Reading a minibinder's interface with an HPt domain

The starting design is a 91-residue helical minibinder, modelled against an HPt domain-containing protein from Opitutae. All structures and binding effects here come from computational prediction, not laboratory testing.

Target sequence: MSSLDIEHVETVVESQVKELLDQPGGEATLYHRLHGIFISEGPDLIGELRRLLPEGERSEIHDMFHNIKGSSAAMGAKRINELAAYAVQVCREDGDLEQLTELPDRIEAEYSQYDSETQRFL

Starting binder: MTEEERKRYEEKIILYFGAVKRALKKAKDPEIRKKLEFLIRQLEKVREKLRAGDDDKMVAYYYKFKLIIKYYAEDYPDNEFFRELYRIVFR

The binder's third helix makes most of the contact. Its Lys64, Leu67 and Ile68 lie against target Leu20, Met75, Leu30 and Leu34, while its Ala60 and Tyr63 cover target Ala73 and Gly70. Binder Glu5 and Lys70 form salt bridges with target Arg92 and Glu41, respectively. Each trial alters the reference, the best binder so far.

Problem 1. Binder Tyr63 rests on target Gly70, and binder Tyr86 has no steady contact. Are p.Tyr63Ala and p.Tyr86His together predicted to weaken or strengthen association?

Solution. They weaken it, and the model cannot place the binder confidently. Alanine may leave the surface over the glycine uncovered, though either substitution could be responsible.

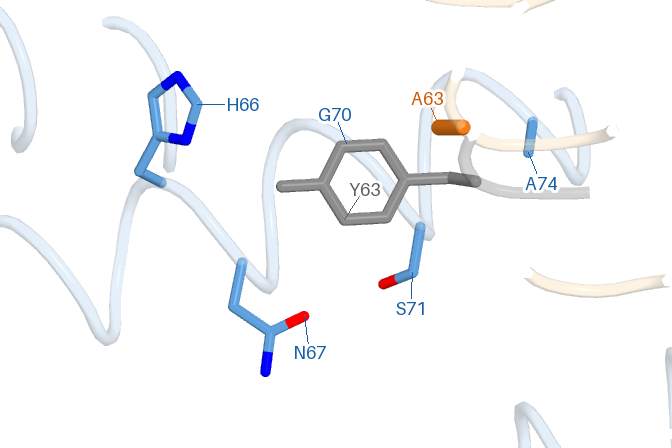
Binder p.Tyr63Ala, old side chain gray and new orange, beside target His66, Asn67 and Gly70 in blue. The close-ups each come from a single predicted structure, whose polar contacts are dashed; the discussion ignores those that don't recur across predictions.

Problem 2. Binder Glu5 pairs with target Arg92, Tyr9 grazes target His66, and Ile68 meets target Leu30 and Leu34. Is modelled complex formation favoured or disfavoured by p.Glu5Tyr, p.Tyr9Leu and p.Ile68Trp?

Solution. Disfavoured, with no reliable pose. Losing the salt bridge and crowding the leucines with tryptophan are both plausible causes.

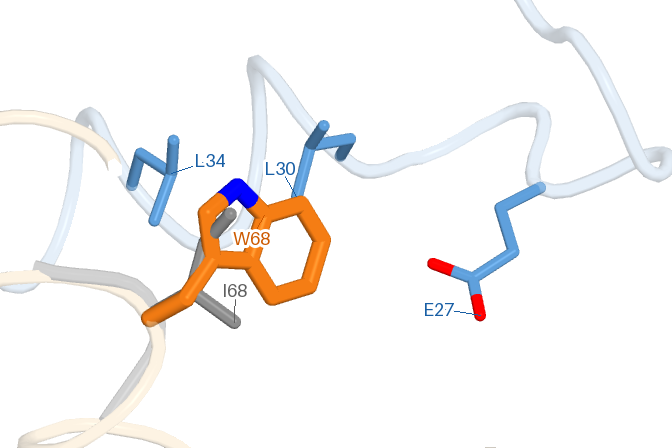
p.Ile68Trp, laid onto the reference's pose, near target Glu27, Leu30 and Leu34.

Problem 3. Binder Lys57 only brushes target Glu19. What happens to predicted binding with p.Lys57Arg?

Solution. It gets weaker, and the placement becomes uncertain. Arginine preserves the positive charge, and the contacts do not explain the loss.

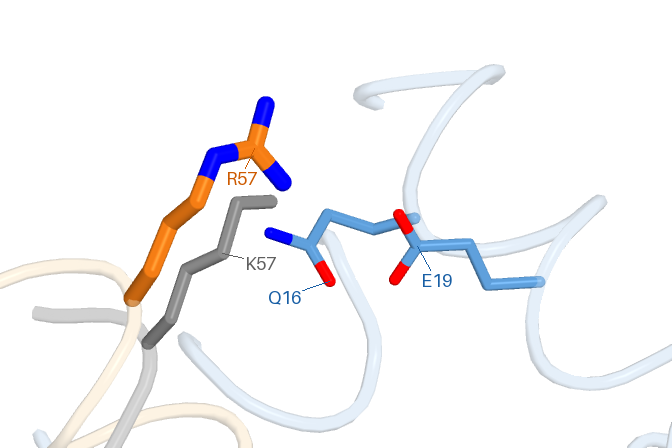
p.Lys57Arg near target Gln16 and Glu19.

Problem 4. Binder Val59 grazes target Gly70, Tyr63 rests on that glycine, and Lys64 lies against target Leu20. On predicted binding, do we keep or toss p.Val59Glu, p.Tyr63Phe and p.Lys64Leu?

Solution. Keep; it improves greatly, and this becomes the reference. Glu59 hydrogen-bonds to target His66, forms a salt bridge with target Lys69 and lies against Gly70. Phe63 spreads over target His66, Asn67 and Gly70, while Leu64 retains the Leu20 contact. Elsewhere, binder Lys35 gains a salt bridge to target Glu27, and binder Phe38 reaches target Gly25 and Gly26. Pairing opposite charges and giving a leucine a nonpolar partner probably help, but no substitution can claim the credit alone.

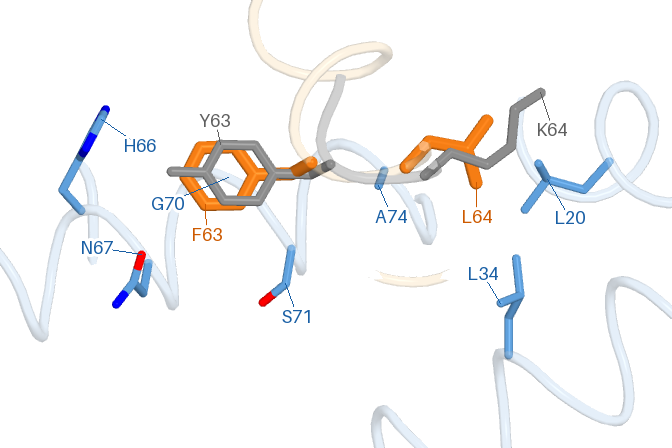
p.Tyr63Phe and p.Lys64Leu with target Leu20, Leu34, His66, Asn67 and Gly70.

Problem 5. Binder Phe38 covers the target's loop residues Gln23, Gly25 and Gly26, plus Leu30. Is p.Phe38Gln expected to weaken or strengthen association?

Solution. It weakens it greatly. Glutamine merely skims those residues and target Pro24, and a new salt bridge from binder Lys57 to target Glu19 does not compensate. Glycines leave backbone exposed, which a flat ring probably covers better than a flexible polar chain.

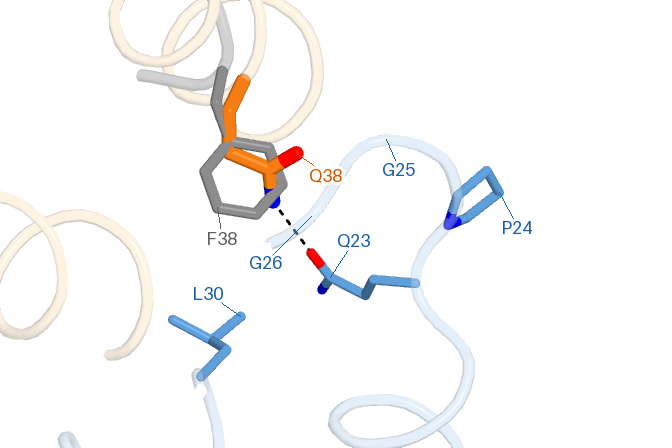
p.Phe38Gln beside target Gln23, Pro24, Gly25, Gly26 and Leu30.

Problem 6. Binder Glu59 engages target His66, Lys69 and Gly70, and binder Leu67 touches target Met75. Do p.Glu59Lys and p.Leu67Phe favour or disfavour the predicted complex?

Solution. They strongly disfavour it, leaving no dependable pose. Lys59 would face a like charge in target Lys69, and Phe67 may be too bulky; the trial cannot separate these effects.

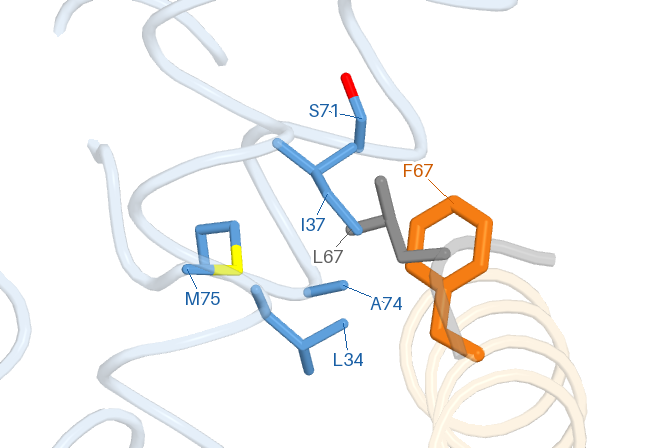
p.Leu67Phe among target Leu34, Ile37, Ala74 and Met75.

Problem 7. Binder Lys70 lies along target Ile37 and Glu41, forming a salt bridge with the latter. What happens to computed binding with p.Lys70Leu?

Solution. It gets weaker. Leucine keeps the Ile37 contact but loses Glu41. Lysine seems to do double duty, its hydrocarbon stem suiting the isoleucine and its charged tip the glutamate.

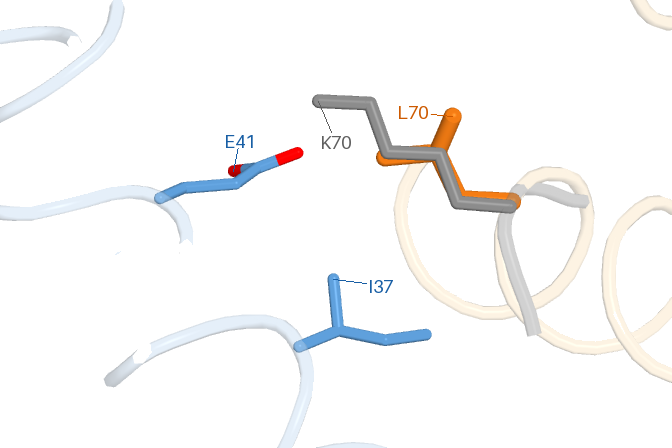
p.Lys70Leu beside target Ile37 and Glu41.

Problem 8. Binder Lys35 pairs with target Glu27, Gln42 grazes target Gln23, and Phe63 covers target His66, Asn67 and Gly70. Keep or toss p.Lys35Glu, p.Gln42His and p.Phe63Met, going by predicted binding?

Solution. Toss; it worsens sharply, and no pose is trustworthy. Glu35 could repel target Glu27, and methionine lacks the ring's flat face, but the blame cannot be divided among the three.

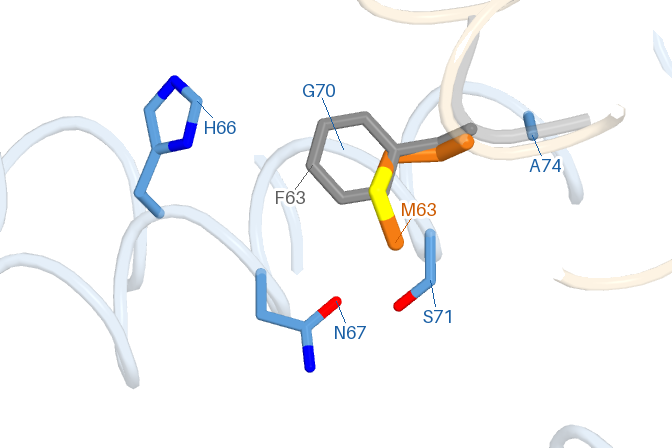
p.Phe63Met near target His66, Asn67 and Gly70.

Problem 9. Binder Ile68 sits against target Leu34. Does p.Ile68Glu weaken or strengthen the modelled association?

Solution. It weakens it greatly, and the binder has no convincing placement. A carboxylate pressed against leucine would give up its surrounding water for little return, which likely explains the loss.

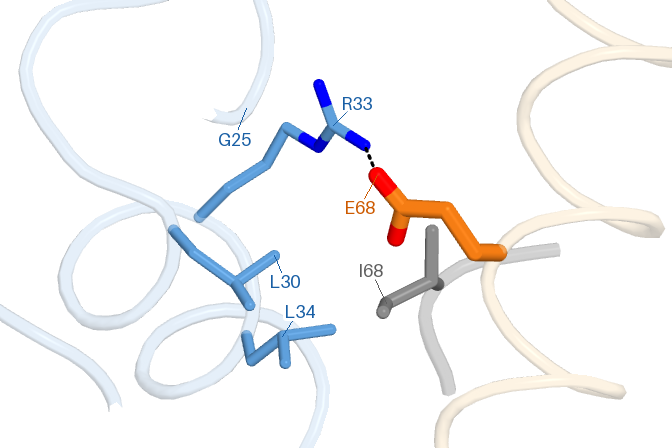
p.Ile68Glu near target Leu30, Arg33 and Leu34.

Problem 10. Binder Glu74 lies against target Ile37. Is predicted complex formation favoured or disfavoured by p.Glu74Gln?

Solution. Favoured, and the substitution joins the reference. Gln74 touches the same isoleucine. A neutral amide of similar size is probably easier to accommodate beside a nonpolar residue than a negative charge is.

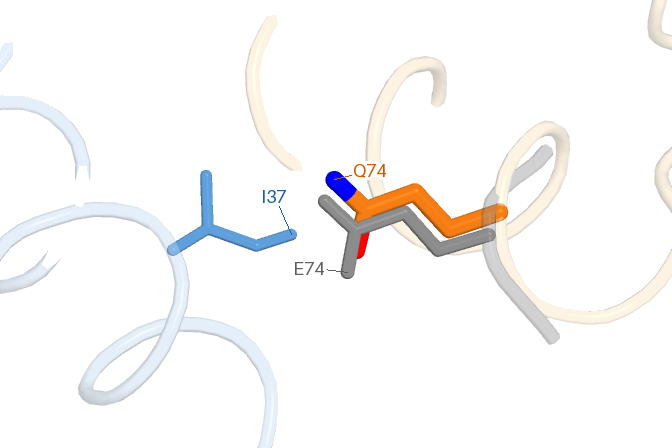
p.Glu74Gln beside target Ile37.

Problem 11. Binder Tyr9 brushes target His66, and binder Leu64 meets target Leu20. What happens to expected binding with p.Tyr9Phe and p.Leu64Phe?

Solution. It gets much weaker. Phe9 still only brushes His66, while Phe64 reaches target Gln23, Leu30 and Leu34 as well as Leu20. More contact need not mean a better fit: the ring may crowd this space, although an effect of losing the Tyr9 hydroxyl cannot be excluded.

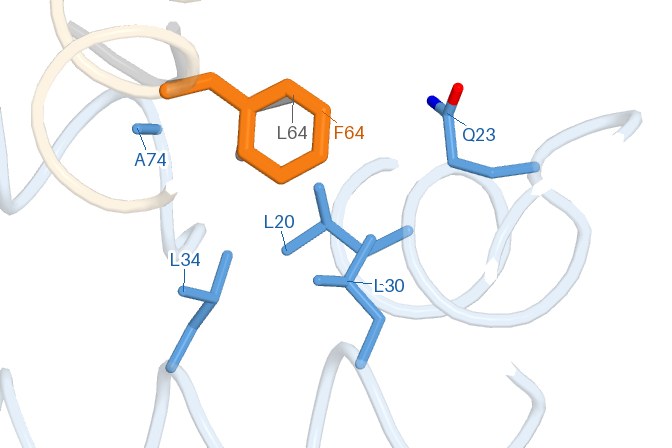
p.Leu64Phe among target Leu20, Gln23, Leu30 and Leu34.

Problem 12. Binder Phe63 spans target His66, Asn67 and Gly70. For predicted binding, is p.Phe63Leu one to keep or toss?

Solution. Toss; it worsens greatly, and the pose is no longer assured. This substitution comes alone, so hydrophobicity by itself appears insufficient here. A branched chain probably cannot lie across the glycine as a ring does.

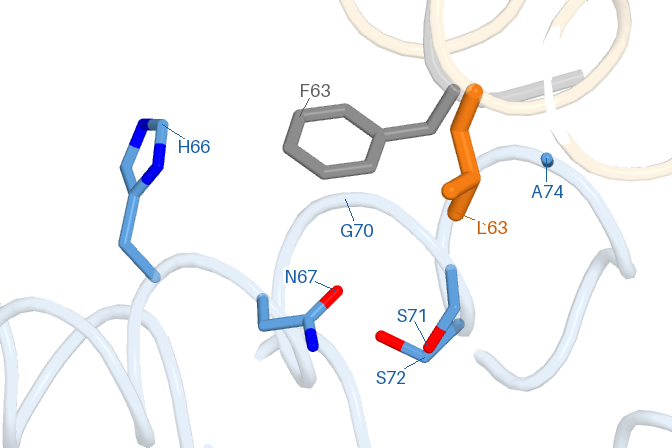
p.Phe63Leu near target His66, Asn67, Gly70 and Ser71.

Problem 13. Binder Lys35 forms a salt bridge with target Glu27, and Phe63 still covers target His66, Asn67 and Gly70. Are p.Lys35Arg and p.Phe63Ala predicted to weaken or strengthen association?

Solution. They weaken it greatly. Arg35 preserves the salt bridge, whereas Ala63 retains only Gly70. Given the previous trial, the missing ring is the likelier cause, though arginine is not tested separately.

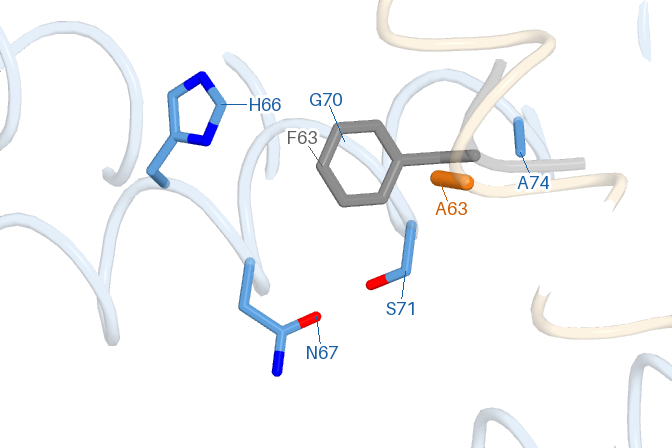
p.Phe63Ala with target His66, Asn67 and Gly70.

Problem 14. Binder Lys49, on the second helix, has no steady target contact. Is the computed complex favoured or disfavoured by p.Lys49Ala?

Solution. Neither; it is roughly unaffected, and the reference keeps lysine. Alanine makes no lasting contact either, consistent with a position outside the interface.

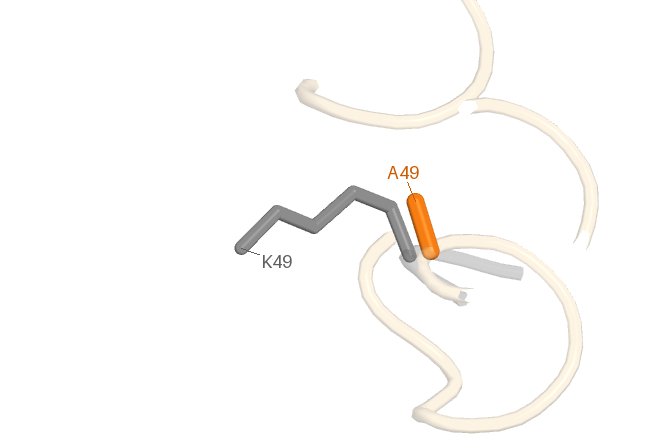
p.Lys49Ala, with no target residue close enough to draw.

Problem 15. Binder Tyr9 grazes target His66, and binder Lys70 engages target Ile37 and Glu41. What happens to predicted binding with p.Tyr9Trp and p.Lys70Pro?

Solution. It gets much weaker, and the model settles on no firm pose. Proline cannot form the salt bridge and, lacking a backbone amide hydrogen, may distort the main binding helix. The larger tryptophan could also contribute.

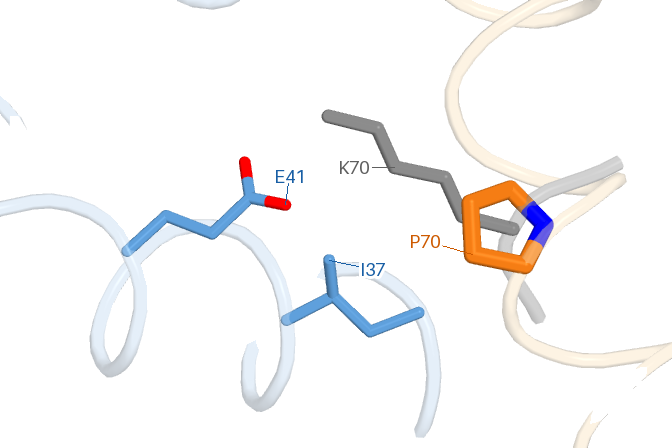
p.Lys70Pro, laid onto the reference's pose, near target Ile37 and Glu41.

Problem 16. Binder Glu48 has no steady contact, and binder Asp75 forms a salt bridge with target Arg33. Keep or toss p.Glu48Asp and p.Asp75Glu, as far as predicted binding goes?

Solution. Keep; it improves, and both enter the reference. Yet neither new residue holds a steady target contact, so the salt bridge at 75 is gone. The contacts do not explain this gain.

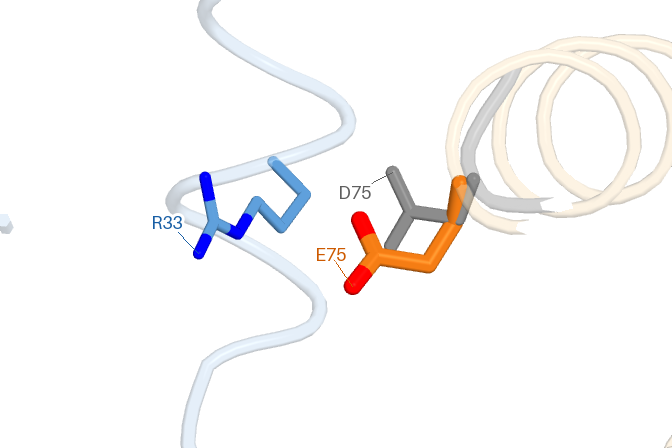
p.Asp75Glu near target Arg33.

That last reference is the best design overall, with a confidently modelled interface and predicted binding far better than at the start. It carries p.Glu48Asp, p.Val59Glu, p.Tyr63Phe, p.Lys64Leu, p.Glu74Gln and p.Asp75Glu.

Final binder: MTEEERKRYEEKIILYFGAVKRALKKAKDPEIRKKLEFLIRQLEKVRDKLRAGDDDKMEAYYFLFKLIIKYYAQEYPDNEFFRELYRIVFR

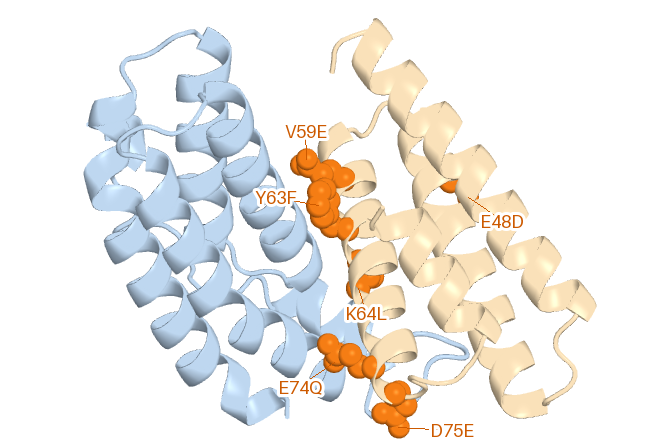
The final complex, target pale blue and binder pale orange, with side chains that differ from the start as orange spheres.

What does this target want? The predictions favour flat aromatic rings over its glycines: binder Phe38 on the loop containing target Gly25 and Gly26, and binder Phe63 over target His66 and Gly70. They favour medium-sized aliphatic residues on its nonpolar patch, with binder Leu64, Leu67 and Ile68 meeting target Leu20, Met75 and Leu34, respectively, and neutral Gln74 beside target Ile37.

Around this core, the favoured design pairs opposite charges: binder Lys70 with target Glu41, binder Glu59 with target Lys69, binder Lys35 with target Glu27, and binder Glu5 with target Arg92. Only the first is tested alone. Binder Tyr61 and Tyr71, never varied, add hydrogen bonds to target Glu19 and Glu27, and binder Gln42 and Lys45 both hydrogen-bond to target Gln23.

The predictions argue against removing the ring at binder position 38 or 63, putting an acid at 68, losing the charge at 70, or using arginine at 57. Less certainly, since these come with other substitutions, they discourage large rings at 64, 67 and 68, reversed charges at 35 and 59, and proline in the main binding helix.